# Reading the interface between a minibinder and a CheY-like response regulator

The starting design was an 82-residue minibinder that laid two helices against its target, a Pleurocapsales response regulator containing a CheY-like receiver domain and an HD-GYP domain. The target sequence here may cover just one domain.

Target: MSIQTRRILLIHPHDVIEEMMQLCLETIPDCEVITVNSGFEALEKASAEQIGAILLDLDETMPDLCWREICQNLRQNPLTNSIPLILLTATPQSQELLEFQQTKKIKAISKTFDLLNLTTQVSRLLKWN

Starting design: SAALRAVRFKIEQLRVNIGNRERMAEALERALASGRLGGEEYEATKALLERVRRLHRKLQEELPRMAEDEAAVIAIDRATGN

Here is the predicted structure of the unmutated complex.
Amino acid sequence: MSIQTRRILLIHPHDVIEEMMQLCLETIPDCEVITVNSGFEALEKASAEQIGAILLDLDETMPDLCWREICQNLRQNPLTNSIPLILLTATPQSQELLEFQQTKKIKAISKTFDLLNLTTQVSRLLKWN
Amino acid sequence: SAALRAVRFKIEQLRVNIGNRERMAEALERALASGRLGGEEYEATKALLERVRRLHRKLQEELPRMAEDEAAVIAIDRATGN
């Protein structure tokens, strides 16, 4: 009943990397991953499901919304505006992204080759360990 | 080039995660062999192992396609003087 408090919404194109991320992230105790492959699908699922954290890969392009629009819509909707949002990118140090993190309570982390290492970073950021 | 760096990042990501799959499978196999899993936990662990093995095969199949993509990007770079 209450064991589903650790639900991650993963926003990523449908590919083998998405499948790896899902499997790795689901090694977090009591964690379920819901994957979406578009911005509008992400907004719908975030408001309709009990989502504990959102992961968004900035280096992949969604067919409908850019990552800035996704983040803005998530923060403008009272149903989703408090959900932790973790941005994955190879270049987390960009000035735009540093400024974005300051004003939106959003964290950017560097993508790593090792997706188990990424899982550990995500779990630590969310304090789900 | 940016295209070449992106392809190489994905290739390395695949290589690392093929190794991770092997380690996960080994751990799950040890858990199944341990005799400490009963009923529901045993079946769930078996299902997870099958999922890990299936994904491992998909990763191995993807790697040569990414190598072809890298070769194509290198050829384009050479043709354009990069």

All structures below, and every gain, loss or neutral result, were computed rather than measured.

The binder's first helix ran along a target loop spanning K111 to D114. Binder F9, E12, Q13 and V16 gathered around target F113, while binder N17 hydrogen-bonded to the backbone of target F113 and L115. On the second helix, binder L55 and L59 covered a hydrophobic patch formed by target V16, M20 and L23. Beside it, binder R51 and K58 made salt bridges to target E26 and E19, respectively.

Each trial changed the binder and was compared with the working design, meaning the best one up to that point.

## Trial 1: L55I

Binder L55, resting against target E19, M20 and L23, became isoleucine. Predicted binding was improved, and the change entered the working design. I55 touched the same residues, so the contacts alone did not explain the gain, though its different branching may have fitted the patch better.

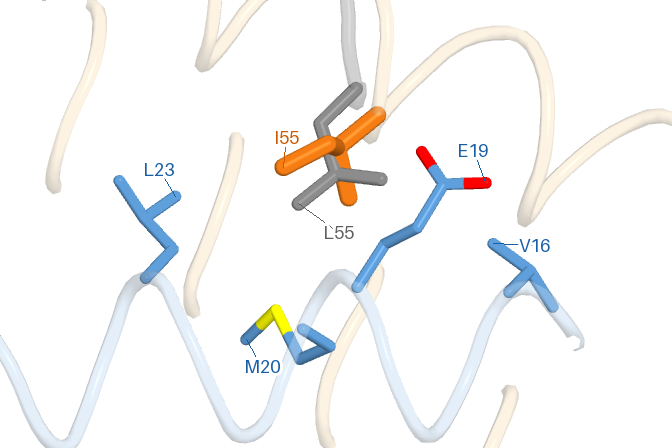
L55I beside target V16, E19, M20 and L23, with the old side chain in gray, the new one in orange and target residues in blue. Only one of the repeated predictions is pictured each time, with dashes for its possible hydrogen bonds; the discussion ignores those that don't recur across predictions.

## Trial 2: N17P

Proline replaced binder N17, which touched target M20 and L115 and hydrogen-bonded to the target backbone. The result was a large predicted loss, and N17 stayed. The binder could no longer be placed reliably on the target. Proline lacks the side-chain amide needed for those bonds and probably distorted the first helix too.

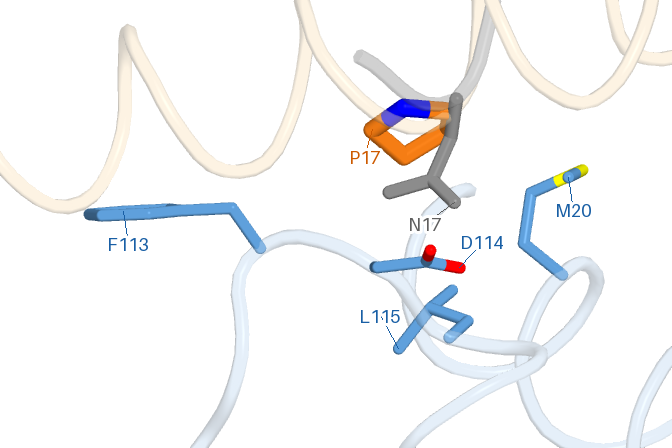
N17P with target M20, F113, D114 and L115.

## Trial 3: R21L, I55L and E68P

Binder R21, lying against target M20 and L23, became leucine. Binder I55 reverted to leucine over target E19, M20 and L23, and binder E68, which had no lasting target contact, became proline. The modelled interaction got much stronger, and all three changes were carried forward.

L21 touched target M20, position 55 kept its partners, and P68 stayed off the interface. A salt bridge between binder K10 and target E60 disappeared. Leucine plausibly suited the hydrophobic surface better than a charged arginine, but neither R21L nor E68P was tested alone, so the credit could not be assigned.

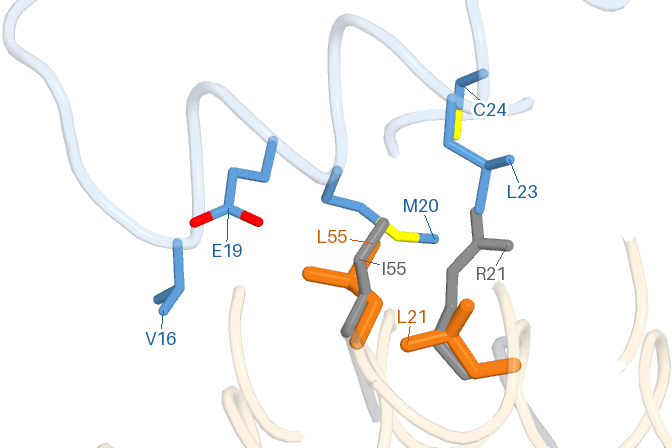
I55L and R21L near target V16, E19, M20, L23 and C24.

## Trial 4: A75E

Binder A75, on the second helix and without a regular target partner, became glutamate. Predicted binding was essentially unchanged, so alanine remained. E75 found no partner either, which likely explained the indifference.

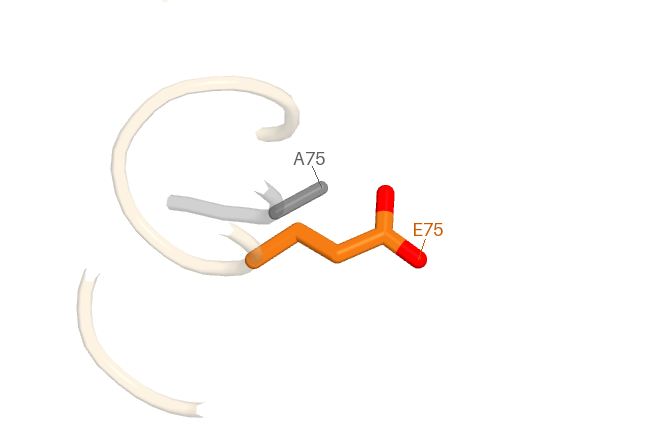
A75E, with no target residue near enough to draw.

## Trial 5: V16M, N17Y and L21V

These changes all fell on the first helix. Binder V16 had touched target F113 and D114, N17 had bonded to the target backbone, and L21 had met target M20. Together they were predicted to destabilize the complex greatly and were dropped.

M16 kept only target F113, V21 still reached target M20, and Y17 lay against target I17, M20 and L115 without the backbone bonds. Binder F9 lost target K111 and T112, and binder N20 switched its hydrogen bond from target D114 to the F113 backbone. The helix seemed to have shifted along the loop, though this trial could not single out a cause.

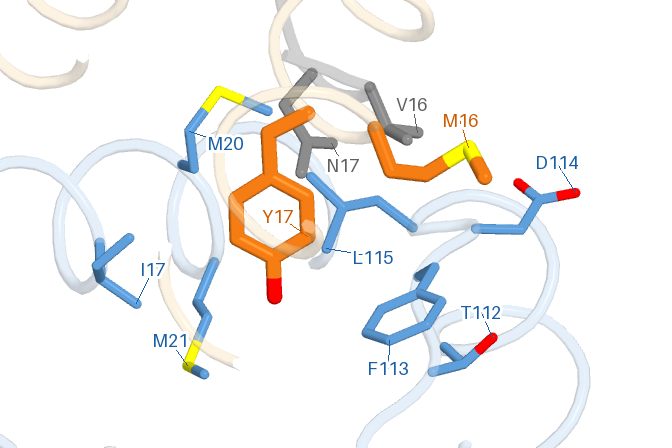
N17Y and V16M among target I17, M20, F113, D114 and L115.

## Trial 6: E12F

Phenylalanine took the place of binder E12, a neighbor of target F113. The modelled interaction held about level, and the change was not kept. F12 also touched F113, suggesting that another aromatic ring added little around an already well-covered residue.

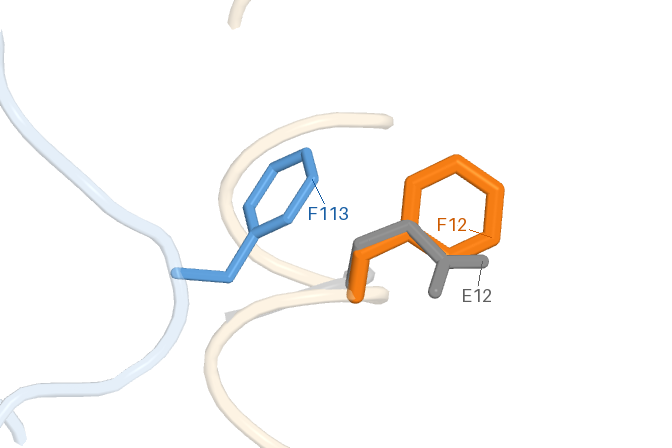
E12F next to target F113.

## Trial 7: E62V

Binder E62, which leaned on target V16 from the second helix, became valine. There was no clear predicted gain or loss, and E62 stayed. Valine made the same contact, so this spot apparently did not depend on a charge.

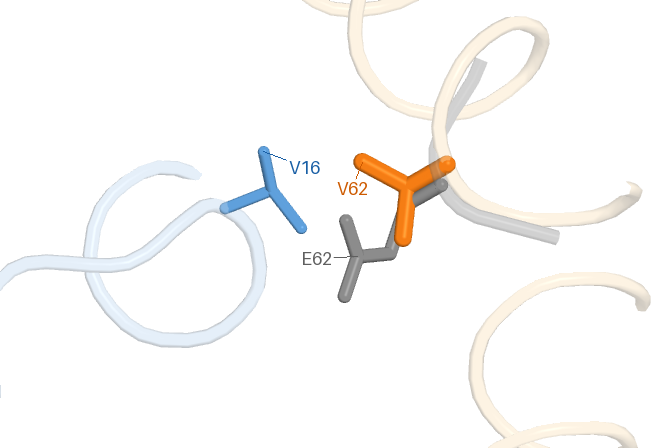
E62V next to target V16.

## Trial 8: L48F

Binder L48 only grazed target L23 and was enlarged to phenylalanine. This left predicted binding about where it was, and leucine was retained. The ring made fuller contact with L23, but perhaps too near the edge of the interface to matter.

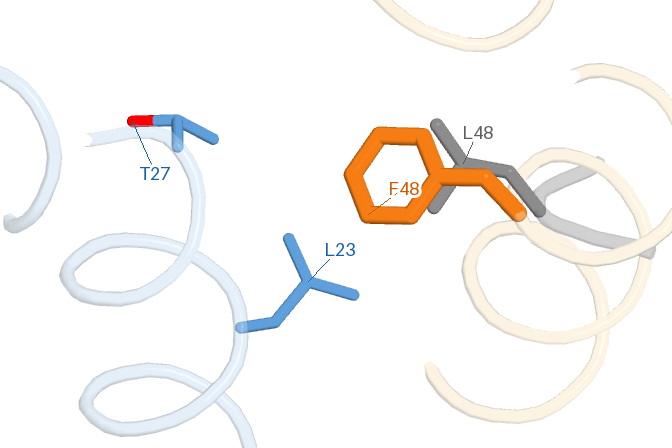
L48F with target L23 and T27.

## Trial 9: F9H, L21M and K58M

Before these changes, binder F9 spanned target K111, T112 and F113, and binder L21 touched target M20. Binder K58 lay against target V16 while pairing with target E19. The set was predicted to diminish binding sharply and was discarded.

H9 reached only target F113, and M58 touched target V16 and E19 with no salt bridge. M21 added target L23, while binder L55 lost target M20. Reduced coverage of the loop and the missing charge pair were both plausible causes.

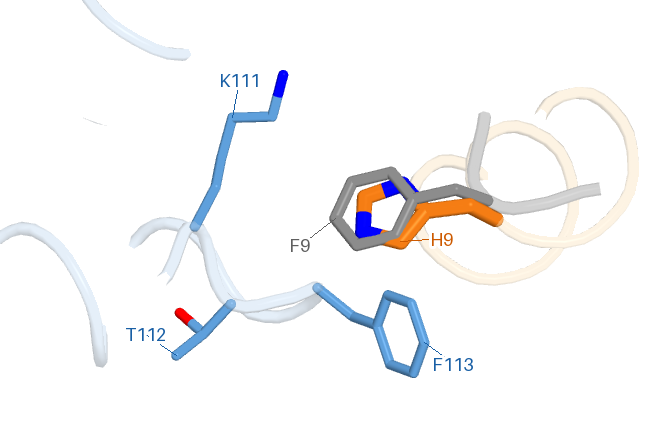
F9H beside target K111, T112 and F113.

## Trial 10: E62Q

Binder E62, in contact with target V16, was swapped for its neutral counterpart, glutamine. The predicted effect was negligible, and the working design stood. Q62 kept the contact, as valine had, again suggesting that charge mattered little here.

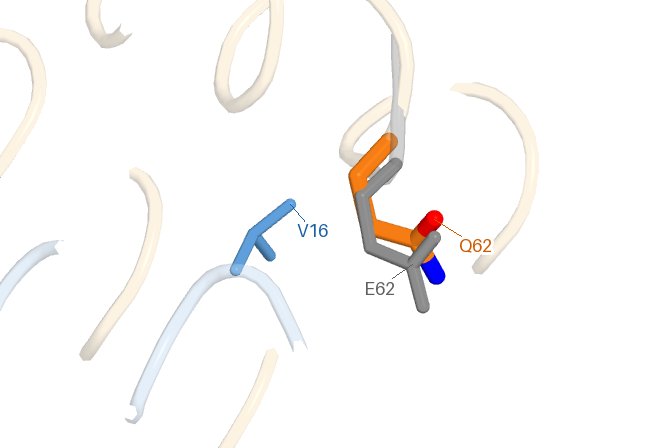
E62Q beside target V16.

## Trial 11: K10V, Q13M and L59Y

Of the binder residues replaced here, K10 had brushed target I17, and L59 had rested on target V16. Q13 had touched target I17 and F113 and hydrogen-bonded to the backbone of target T112. The modelled interaction got far weaker, so none of the changes was kept.

V10 had no consistent target contact, and M13 added target L115 but lost the hydrogen bond. Y59 touched target V16 and M20 and bonded to the former's backbone. Binder F9 also lost target T112, and binder L14 lost target I17. Removing the glutamine's bond or crowding in a tyrosine may have outweighed the new contacts.

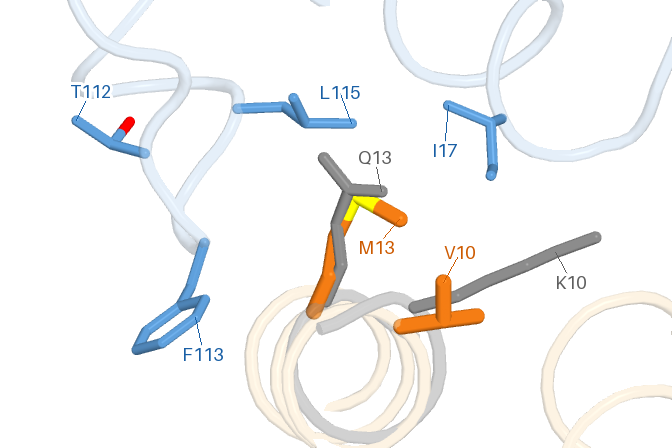
Q13M and K10V with target I17, T112, F113 and L115.

## Trial 12: L59E

Glutamate replaced binder L59 against target V16. Predicted binding was greatly reduced, and leucine stayed. No dependable bound arrangement emerged. A likely reason was the cost of burying a carboxylate against a hydrophobic surface.

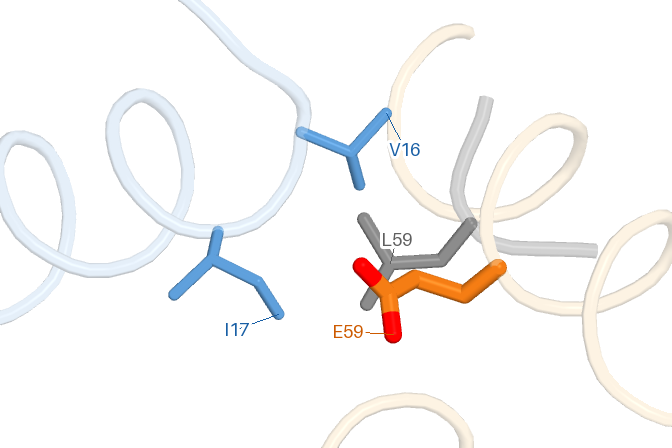
L59E near target V16 and I17.

## Trial 13: N20K

Binder N20, which hydrogen-bonded to target D114 and touched target L116, became lysine. This brought a predicted loss and was not adopted. K20 formed a salt bridge with D114 but no longer touched L116. An exposed charge pair may have been a poor trade for that packing.

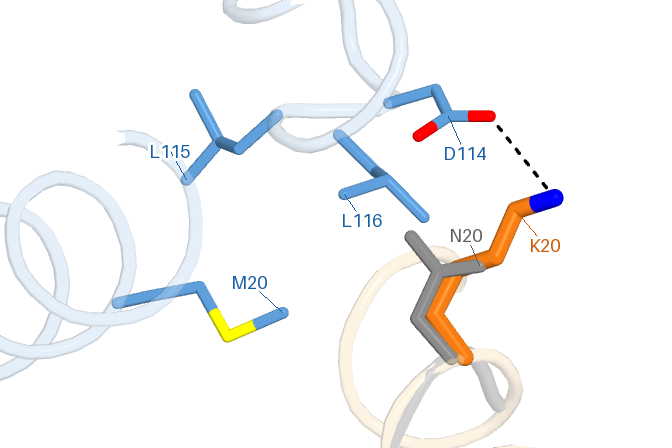
N20K with target M20, D114, L115 and L116.

## Trial 14: V16S, N20H and L55S

This trial altered both helices. Binder V16 had contacted target F113 and D114, N20 had engaged target D114 and L116, and L55 had covered target E19, M20 and L23. A large predicted loss followed, leaving the working design as it was.

H20 preserved both the hydrogen bond and the L116 contact. However, S16 lost target D114, and S55 only skimmed target M20 and L23. Putting small polar serines in hydrophobic positions was the likelier problem, although the changes were not separated.

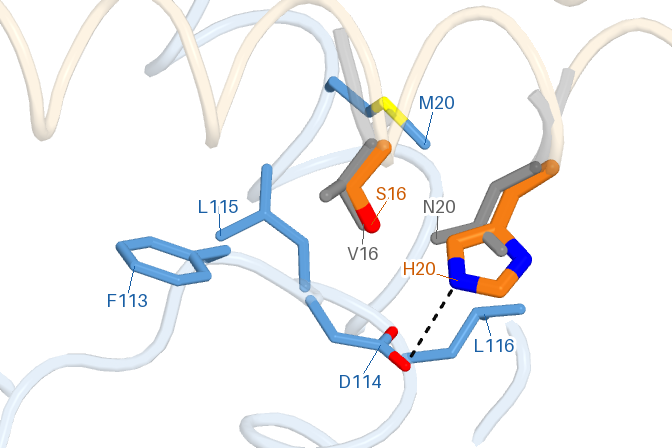
N20H and V16S near target M20, F113, D114, L115 and L116.

## Trial 15: F9Y, N20S and L55K

The replaced binder residues were F9 along target K111 to F113, N20 at target D114 and L116, and L55 over target E19, M20 and L23. The combination was predicted to destabilize the complex severely and was set aside. The binder's placement was too uncertain to read new contacts. Lysine on the hydrophobic patch was a reasonable suspect, but the other changes could have contributed.

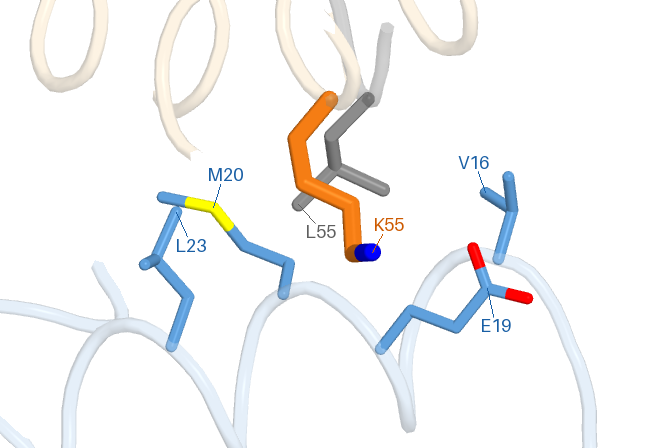
L55K beside target V16, E19, M20 and L23.

## Trial 16: N20E

Binder N20, the partner of target D114 and L116, became glutamate. Predicted binding was roughly unchanged, and asparagine remained.

E20 touched both residues, despite bringing a like charge close to D114. Binder M24 moved from target L23 to L116, and binder F9 lost target T112. Taken with N20K, this suggested that contact with L116 counted for more here than complementary charge.

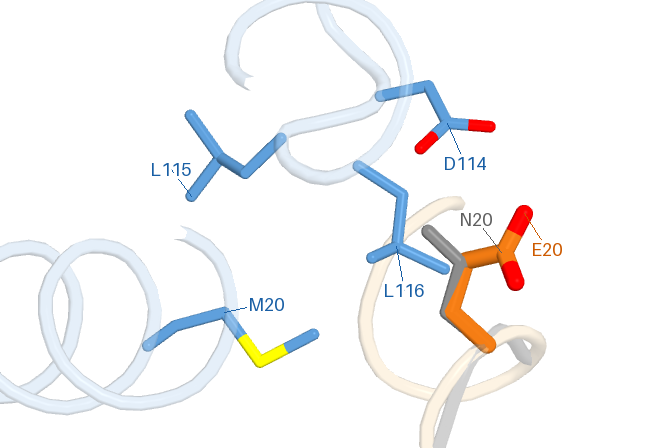
N20E with target M20, D114, L115 and L116.

## Trial 17: N17Y

Tyrosine replaced binder N17, this time alone. The asparagine had touched target M20 and L115 and bonded to the backbone of target F113 and L115. The modelled interaction became much weaker, and the change was rejected.

Y17 contacted target I17, M20, F113 and L115 but made none of those hydrogen bonds. Binder F9 lost target T112, binder V16 lost target D114, and binder N20 lost its bond to D114. As with proline, the amide's loss probably loosened the hold on the loop. This change could by itself have accounted for a loss like that in trial 5.

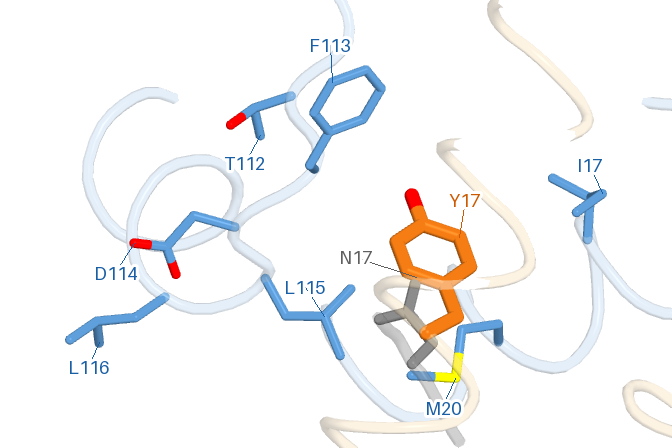
N17Y among target I17, M20, F113, D114 and L115.

## Trial 18: K10L, R51K and E62Q

Going in, binder K10 lightly touched target I17, and binder E62 met target V16. Binder R51 lay on target L23 and formed a salt bridge with target E26. The changes were predicted neither to boost nor to diminish binding appreciably, and were not carried forward.

L10 settled against target I17 as binder L14 lost it, and Q62 kept its contact. K51 retained target L23 without the salt bridge, which was therefore either dispensable or offset by another change.

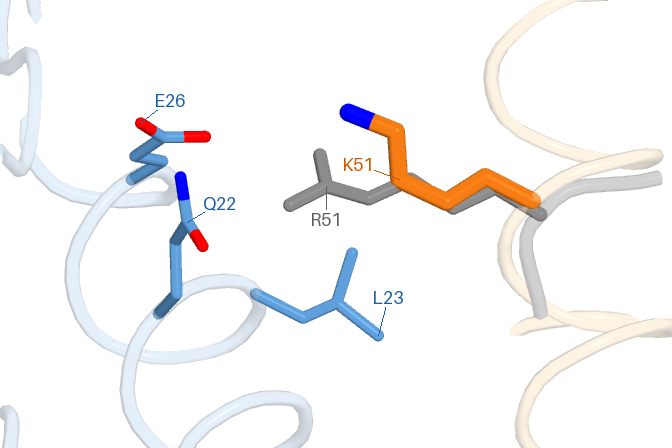
R51K near target Q22, L23 and E26.

## Trial 19: K10Y, L59M and A72I

Binder K10 had marginal contact with target I17, L59 sat against target V16, and A72 had no persistent partner. With all three replaced, the modelled interaction was about as strong as before, so the working design was retained.

Y10 met target I17, M59 reached target V16 and M20, and I72 stayed clear. Elsewhere on the binder, V52 took over target L23 from L55, L55 took over target V16 from E62, and L14 lost target I17. Contacts seemed mostly redistributed, with methionine likely preserving the flexible hydrophobic character of position 59.

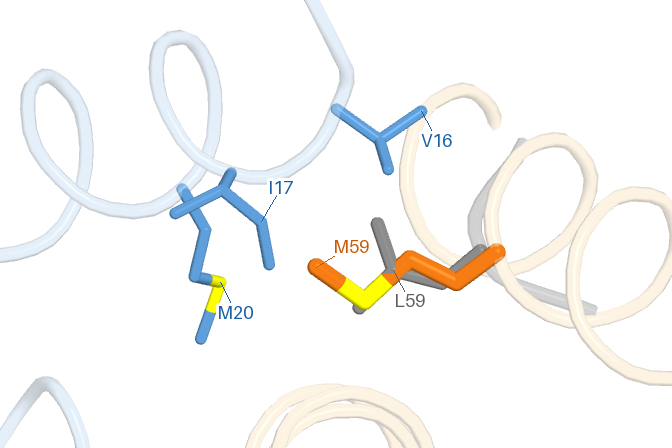
L59M with target V16, I17 and M20.

## The final design and what this target wants

The best design overall came from trial 3 and showed a large predicted gain over the start. Because position 55 had returned to leucine, it differed only by R21L and E68P.

Final design: SAALRAVRFKIEQLRVNIGNLERMAEALERALASGRLGGEEYEATKALLERVRRLHRKLQEELPRMAPDEAAVIAIDRATGN

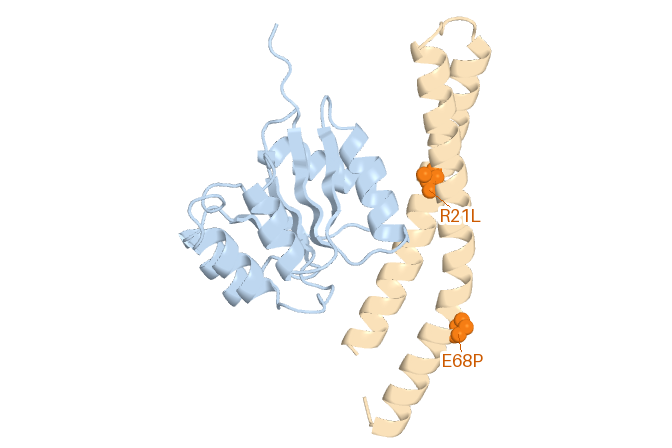
The final complex, with the target in pale blue, the binder in pale orange and side chains that differ from the start as orange spheres.

Along the target loop, the predictions favored asparagine at binder position 17, bonded to the backbone of target F113 and L115. Proline and tyrosine each brought a large predicted loss there. They also favored keeping the binder's aromatic F9, hydrogen-bonding Q13 and compact V16 around target F113, though that evidence came from combined changes. Binder position 20 accepted asparagine or glutamate, both of which reached target L116, better than lysine.

Over target V16, M20 and L23, the predictions favored aliphatic side chains: leucine or isoleucine at binder position 55, leucine or possibly methionine at 59, and probably leucine at 21. Binder K58, paired with target E19, also looked worth keeping, whereas binder positions 12, 48, 62 and 75 tolerated the changes tried. By these estimates, the things to avoid were charged or small polar residues over the hydrophobic patch, and extra bulk that cost hydrogen bonds to the target backbone.